Nanobody variants against an alphaproteobacterial cupredoxin family copper-binding protein

Target sequence: MVTVASVTRAAAPPAAAAVRIDNFTFKDPVVTVKPGTTVTWTNGDDIPHTVVSKDGAFKSKVLDTGDRFSFTFAKPGKFGYYCSLHPHMTGTIIVRA

Starting nanobody sequence: EVQLLESGGGEVQPGGSLRLSCAASGFTFDDFQMSWYRQAPGKQREWVSVIVPDGITFYAESVKGRFTISRDNAKNTLYLQMSSLRAEDTAVYYCAKDGWDRRSGRKKGNNYWGQGTLVTVKP

Predicted starting complex, target first:
């Protein structure tokens, strides 16, 4: 049997999470991630949406069907966001160590 | 029954202008955001512009500065003023209502598209 080479512990891959937009809803409307995680939203609806933070930290362009938007959360906190095209269509990213 | 009837399409030279209209019925027009979409031959339908019930507007980057969306709630009518038209604007243009009810903050029905009106910008 081939000897498995001893490996130096590789750096962990960058953390990633996904939020799908479907039927006027952010799927997983509350997502908890660690600092440094990149969250990617993908619009799966047949109408456009946006991803806009309540505190001004991020704002997507208008996302047509299949468009994506990503943001990397560097600091712990609770980050509310919404679709500016559909008031009260909301979600939250919780960032904690 | 939701009905959306587009009109105002036609042939135009490059650099020309057209105004599209959409007569809406079968729902409380004031409560729903209204959009224009277009579909060029051989392409997927794409979003062009939206006006929310409060009058705020958004535009696709390809039409920003050239197209103006507006609504007349008293007449249940949506408009798209198109100017500086280009060959790539040739498409069937659709009026649309999404299913989001502003009053409740929830989806309250389906998305609807009209039958469309053809805009042809000569090469």
């Amino acid at each position: 049997m081939v000897t498995v080479a001893s490996v130096t512990r590789a750096a962990a891959p960058p953390a990633a999470a996904a939020v799908r937009i479907d039927n006027f809803t952010f799927k997983d409307p509350v997502v908890t991630v660690k600092p440094g995680t990149t969250v990617t939203w993908t619009n799966g609806d047949d109408i456009p949406h946006t991803v806009v933070s309540k505190d001004g930290a991020f704002k997507s362009k208008v996302l047509d069907t299949g468009d994506r938007f990503s943001f990397t959360f560097a600091k712990p906190g609770k980050f509310g966001y919404y679709c500016s095209l559909h008031p009260h269509m909301t979600g939250t990213i919780i960032v904690r160590a | 029954e939701v009905q959306l009837l587009e009109s105002g399409g036609g042939e135009v030279q490059p650099g020309g202008s057209l105004r599209l209209s959409c007569a809406a019925s079968g729902f409380t027009f004031d409560d729903f955001q209204m959009s224009w979409y277009r579909q060029a031959p051989g392409k997927q339908r794409e979003w062009v512009s939206v006006i929310v019930p409060d009058g705020i507007t958004f535009y696709a980057e390809s039409v920003k500065g050239r197209f103006t969306i507006s609504r007349d709630n008293a007449k249940n009518t949506l408009y798209l003023q198109m100017s500086s038209l280009r060959a790539e604007d040739t498409a069937v243009y659709y009026c649309a209502k999404d299913g989001w009810d502003r009053r409740s903050g929830r989806k309250k029905g389906n998305n609807y598209w009209g039958q469309g009106t053809l805009v042809t910008v000569k090469p």

The site is formed by loops of the target. It offers hydrophobic side chains at F24, I47, P48, V62, L85 and M89, histidines at H86 and H88, and polar or charged groups at N23, D46, K61 and D64. Numbering runs sequentially along each chain and follows no antibody scheme.

The starting nanobody meets this surface with Q33 in CDR1, F58 in CDR2, D98, W100, K107 and N111 in CDR3, and the framework residues W47 and W113. Each trial mutates the best nanobody so far, called the parent, and is compared with it. All structures, and all gains, losses and ties, are computed rather than measured.

Trial 1. V50I and N111Y enlarge a CDR2 valine that grazes target L85 and a CDR3 asparagine that lies against target F24 and I47 while hydrogen-bonding to D46. With these mutations, the binder is predicted to grip the target far worse. The variant has no reliable pose from which to read new contacts. Tyrosine may be too bulky for the asparagine's place, though V50I could share the blame.

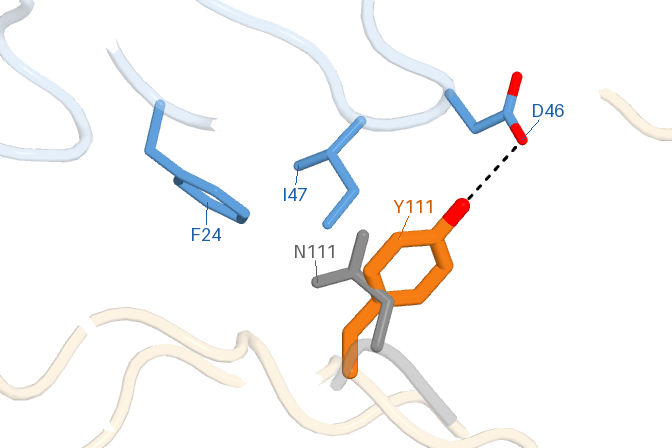
N111Y near target F24, D46 and I47, with the old side chain in gray, the new one in orange and target residues in blue. In every panel, a dashed line is a polar contact in that particular model; only those that persist from model to model count as bonds in the text.

Trial 2. V50W changes the same valine beside target L85, and W100I replaces the CDR3 ring that rests on target F24, H86, H88 and M89. Judged against the parent, the pair confers greatly diminished predicted binding. The modelled placement is uncertain. Isoleucine probably cannot cover the surface that an indole does, and tryptophan at 50 may crowd its neighbours.

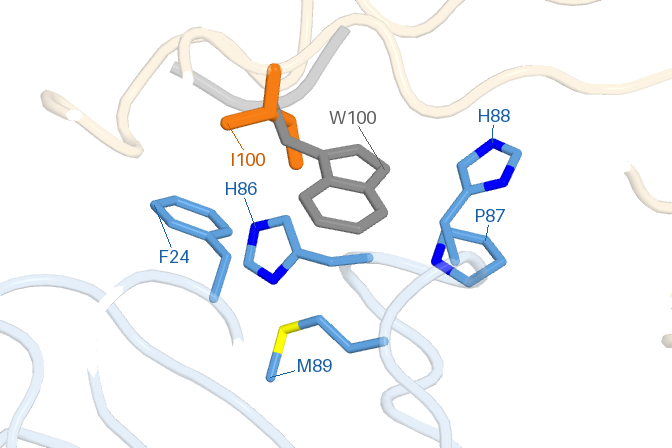
W100I with target F24, H86, P87, H88 and M89.

Trial 3. G99Y puts a ring on a CDR3 glycine that only skims target F24. In this variant, predicted recognition of the target is far poorer than in the parent. No dependable complex emerges. The mutation stands alone, so the loss is its own, perhaps because the ring lacks room or distorts the loop between binder D98 and W100.

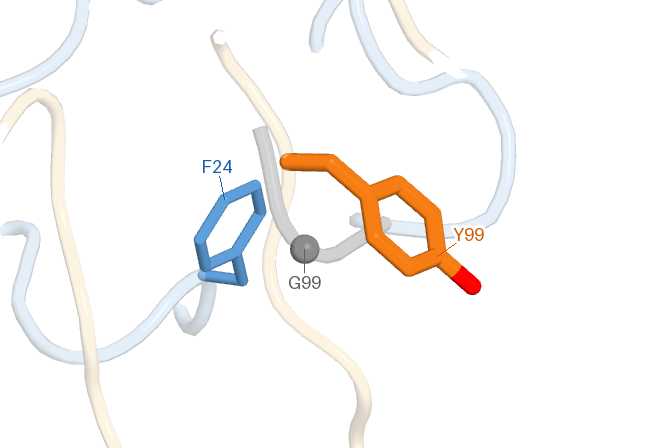
G99Y beside target F24.

Trial 4. G105I alters a CDR3 glycine at the edge of target H88, while N111D puts an acid where asparagine meets target F24, I47 and D46. Our model estimates that the pair sharply diminishes binding. It cannot place the variant with confidence. Aspartate lacks the amide's hydrogen-bond donor and could repel target D46, but the effect of G105I is not separated out.

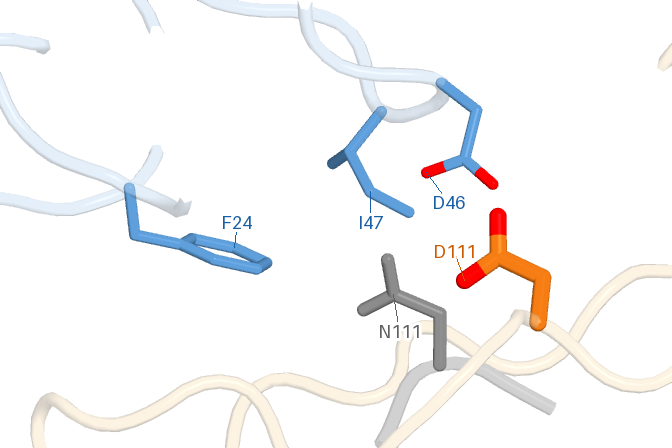
N111D with target F24, D46 and I47.

Trial 5. Q33E charges the CDR1 glutamine that hydrogen-bonds to target H86, and W100H shrinks the ring lying on target F24, H86, H88 and M89. Given these mutations, the variant is expected to fall far short of the parent in binding. Its contacts are unresolved. Both mutations alter partners of target H86, and either could unsettle that part of the interface.

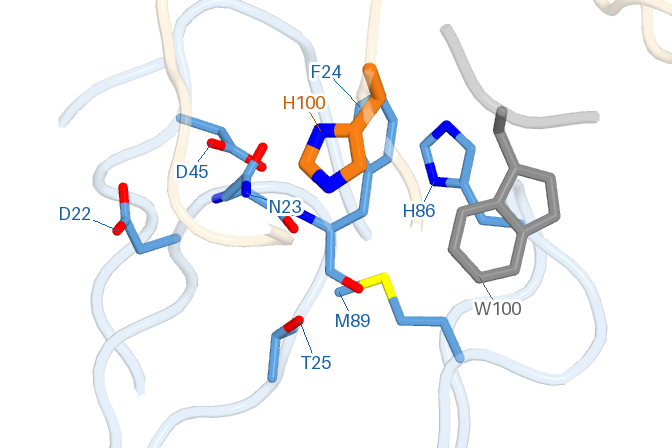
W100H, with the variant laid onto the parent's pose, among target residues including F24, H86 and M89.

Trial 6. F58S removes the CDR2 ring that covers target V62 and L85, and W100R replaces the indole in the patch around target F24 and H86. With both, the binder is predicted to hold the target much more weakly. The model finds no convincing arrangement. Giving up two aromatic surfaces for a small polar group and a flexible cation plausibly costs too much hydrophobic contact.

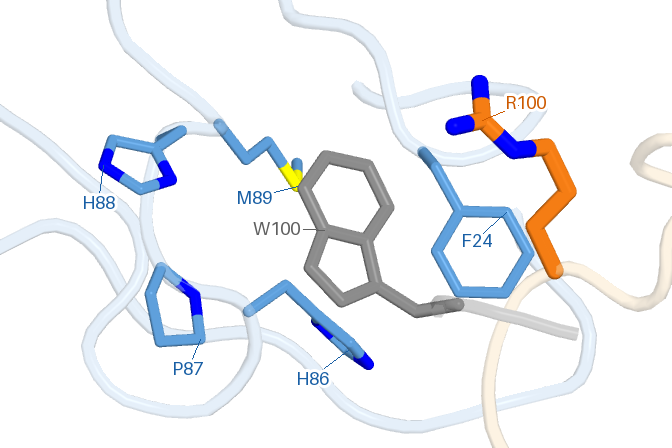
W100R, with the variant laid onto the parent's pose, near target F24, H86, P87, H88 and M89.

Trial 7. D98A trims the CDR3 aspartate that touches target F24 and hydrogen-bonds to H86. Judged against the parent, it confers much weaker predicted binding. No trustworthy pose remains. Alanine's side chain cannot hydrogen-bond, which suggests that the carboxylate's link to target H86 helps anchor CDR3.

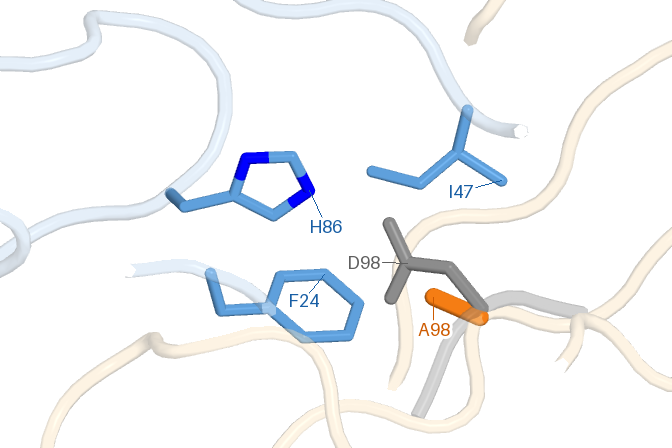
D98A, with the variant laid onto the parent's pose, near target F24, I47 and H86.

Trial 8. F58E replaces the ring on target V62 and L85, and W100Y replaces the one on target F24, H86, H88 and M89. In this variant, predicted recognition is improved, and it becomes the parent. Binder E58 keeps contact with target V62 but leaves L85. Y100 stays on target F24 and H86, trades M89 for P87, and hydrogen-bonds to both the backbone and side chain of H88. Binder V50 now settles against target L85, and binder W47 against target D64. The new hydrogen bonds or the closer fit nearby could explain the gain, but neither mutation is isolated.

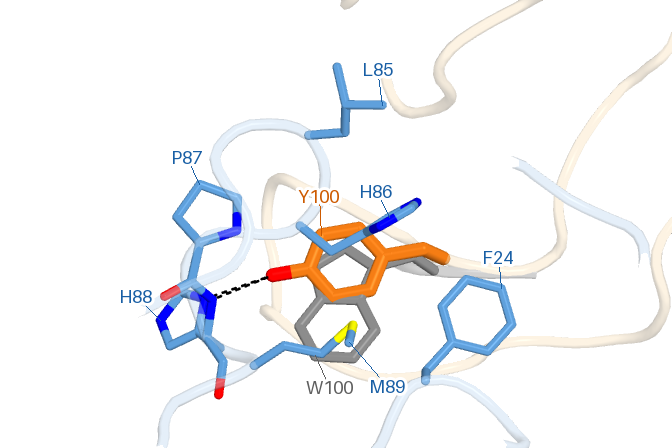
W100Y with target F24, L85, H86, P87, H88 and M89.

Trial 9. V52T changes a CDR2 valine that brushes target L85, and K107P changes a CDR3 lysine that hydrogen-bonds to target N23 and leans on F24. Our model estimates that binding is about unchanged, so the parent stays. T52 remains marginal, while P107 keeps the contact with target F24 and loses the bond to N23. That bond appears dispensable, perhaps because water readily replaces it.

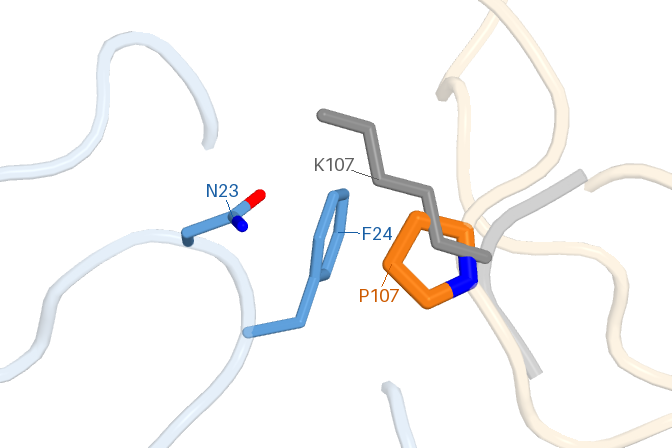
K107P beside target N23 and F24.

Trial 10. D98A is now made in the parent carrying E58 and Y100, where the aspartate touches target F24 and I47 and hydrogen-bonds to H86. Given this mutation, the variant is expected to bind far less well than the parent. Its position is again uncertain. The same loss in two backgrounds suggests that the bonds from binder Y100 to target H88 cannot stand in for the aspartate.

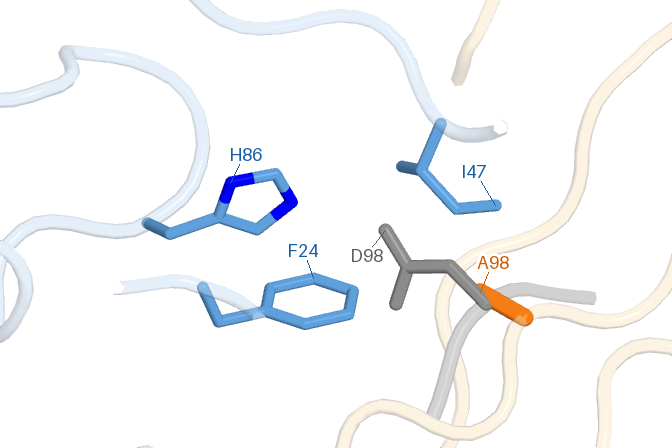
D98A with target F24, I47 and H86.

Trial 11. E58L makes the residue on target V62 hydrophobic, and N111Y replaces the asparagine that bonds to target D46 and touches I47. With this pair, the binder's predicted grip is far worse. There is no reliable structure to inspect. N111Y is shared with trial 1, which casts suspicion on a large ring at 111, although it has a companion mutation both times.

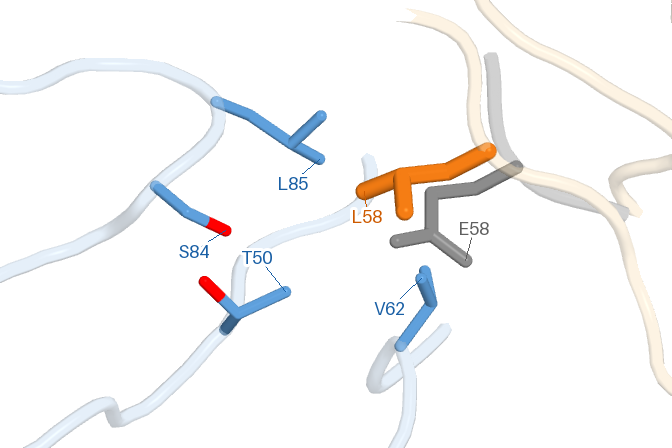
E58L with target T50, V62, S84 and L85.

Trial 12. N111R lengthens and charges that same neighbour of target D46 and I47. Judged against the parent, it confers diminished predicted binding. R111 lies along target D46, hydrogen-bonds to its backbone and forms a salt bridge with D64, and the pose shifts. Binder framework residue Y37 moves its hydrogen bond from the target's D46 backbone to D64, and binder E58 reaches target L85. Meanwhile binder W47 loses its backbone hydrogen bond to target D64, and binder D98 leaves target F24. The salt bridge apparently does not repay the rearrangement.

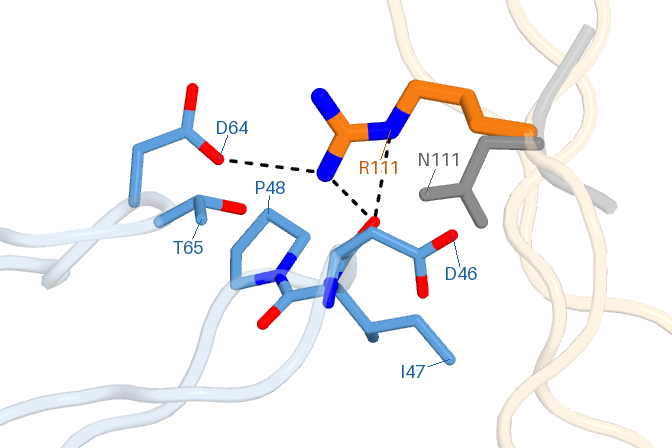
N111R, with the parent laid onto the new pose, near target D46, I47, P48, D64 and T65.

Trial 13. Y100D removes the ring that contacts target F24, H86 and P87 and bonds to H88. R102S shortens a CDR3 arginine that hydrogen-bonds to the target's L85 backbone and touches P87. In this variant, predicted recognition is much poorer than in the parent. The model settles on no clear pose. A short carboxylate seems ill suited to a largely aromatic patch, though the arginine's contacts are removed at the same time.

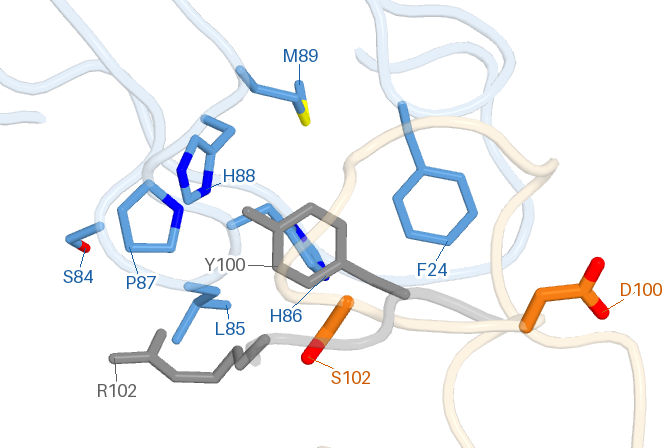
Y100D and R102S, with the variant laid onto the parent's pose, near target F24 and S84 through M89.

Trial 14. G99S adds a small side chain to the glycine that skims target F24. Our model estimates essentially no change in binding, and the parent is kept. S99 makes fuller contact with target F24, to no evident benefit. Set beside G99Y, this suggests that there is room for a small neutral group but not for a ring.

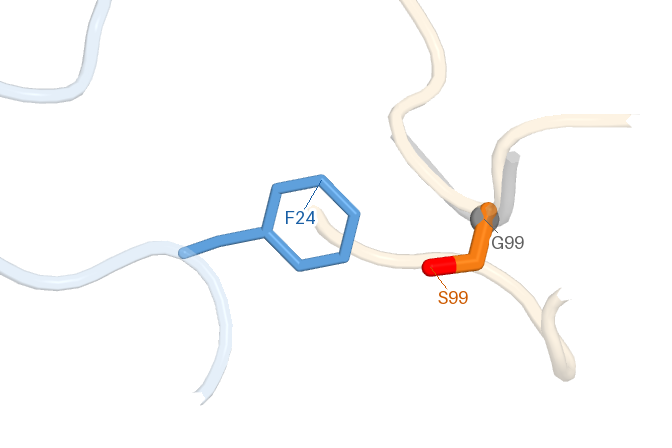
G99S beside target F24.

Trial 15. Q33N shortens by one methylene the CDR1 amide that touches and hydrogen-bonds to target H86. Given this mutation, the variant is expected to far surpass the parent in binding, and it is carried forward. N33 hydrogen-bonds to the backbone of target L85. The gain belongs to this mutation alone, possibly because the shorter amide suits the distance to the backbone and has less flexibility to lose on binding.

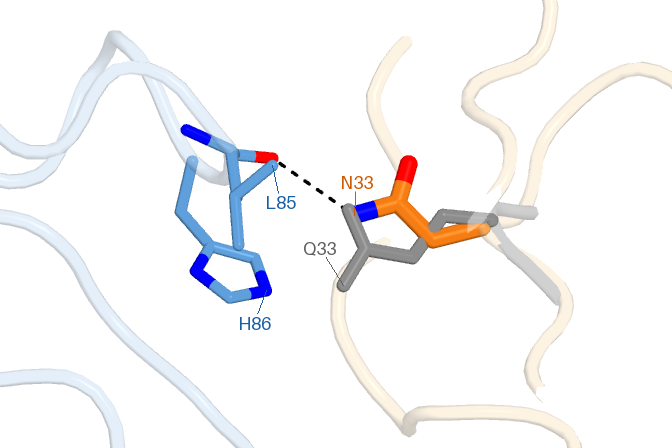
Q33N with target L85 and H86.

Trial 16. Y100W replaces the tyrosine that rests on target F24, H86, P87 and H88 and bonds to H88, while R102S replaces the arginine on target P87 and the L85 backbone. With these mutations, the binder is predicted to grip better and becomes the parent. W100 covers target F24, H86, H88 and M89 without tyrosine's hydrogen bonds, and S102 makes no lasting target contact. The broader ring may make up for the lost bonds, but the credit cannot be divided. Since R102S is tolerated here, Y100D looks the likelier cause of the loss in trial 13.

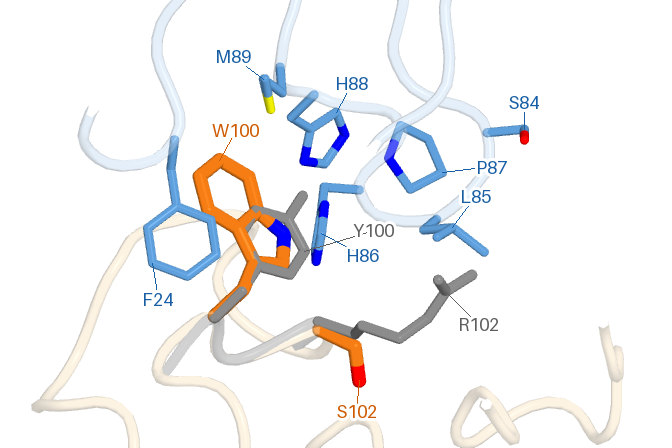
Y100W and R102S with target F24 and S84 through M89.

Trial 17. G99D adds an acid at the fringe of target F24, and W100Y exchanges the indole on target F24, H86, H88 and M89 for a phenol. Judged against the parent, the pair confers far weaker predicted binding. D99 presses on target F24, and Y100 regains its earlier contacts, including the bonds to target H88. However, binder D98 loses target I47, and binder W113 loses target D46 and I47. Tyrosine has served in earlier parents, so the likelier cause is D99 disturbing how CDR3 and the adjoining framework sit.

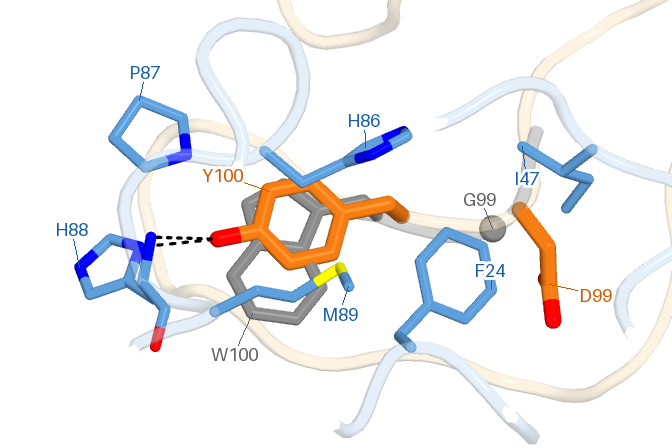
W100Y and G99D with target F24, I47, H86, P87, H88 and M89.

Trial 18. G105K extends the glycine bordering target H88, and K107N shortens the lysine that bonds to target N23 and touches F24. In this variant, predicted recognition is far poorer than in the parent. K105 lies against target H88, and N107 keeps target F24 but loses the bond to N23. These contacts do not explain so large a drop. The same bond is lost without evident cost in trial 9, so the loop may depend on glycine at 105.

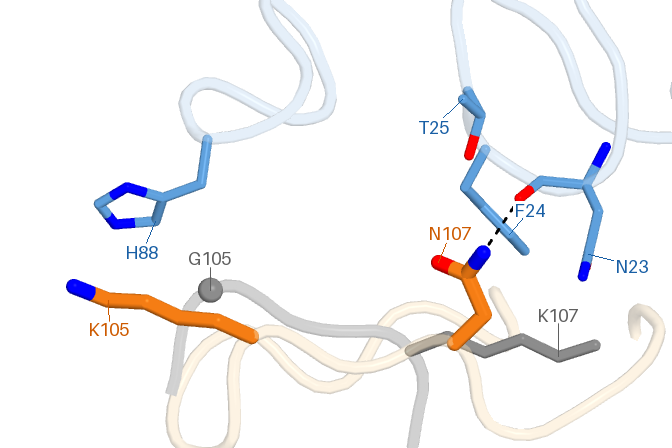
K107N and G105K with target N23, F24, T25 and H88.

The best design overall comes from trial 16 and differs from the start by Q33N, F58E and R102S, with tryptophan back at 100. It is predicted to bind far better than the start, and its interface is modelled with confidence.

Final sequence: EVQLLESGGGEVQPGGSLRLSCAASGFTFDDFNMSWYRQAPGKQREWVSVIVPDGITEYAESVKGRFTISRDNAKNTLYLQMSSLRAEDTAVYYCAKDGWDSRSGRKKGNNYWGQGTLVTVKP

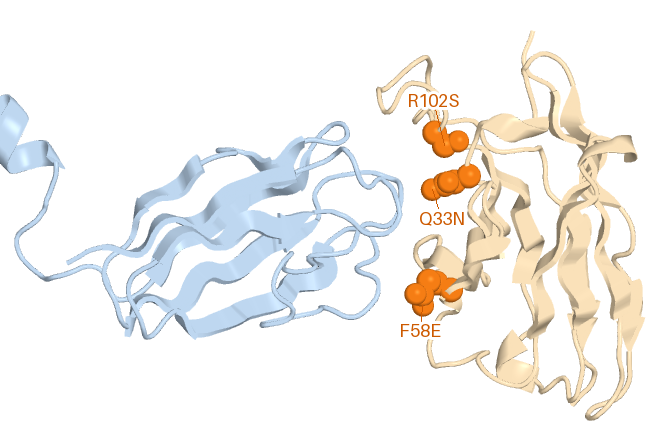
The whole final complex, with the target in pale blue, the binder in pale orange and side chains that differ from the start as orange spheres.

The predictions favor a binder built around target F24 and the loop from L85 to M89. On the binder, that means asparagine at 33, which in the final model hydrogen-bonds to both the target's L85 backbone and H86, and aspartate at 98, which bonds to target H86 and touches F24 and I47. Single mutations support both choices. Position 100 appears to need a large aromatic ring, either tryptophan or tyrosine. Variants with isoleucine, histidine, arginine or aspartate there all fare much worse, though each carries a second mutation.

Around this core, the favored pose keeps binder W47 on target P48, V62 and D64, binder Y37 bonded to the target's D46 backbone, and binder W113 on target D46 and I47. Binder V50 meets target L85, and glutamate serves at 58 beside target V62. A compact, neutral asparagine is preferred at 111 next to target I47, while binder positions 52, 102 and 107 show some tolerance. The predictions argue against removing the acid at 98, adding bulk or charge at 99 or 111 and, less certainly, replacing the glycine at 105. They also disfavor new contacts that come at the cost of the framework's hold on the target.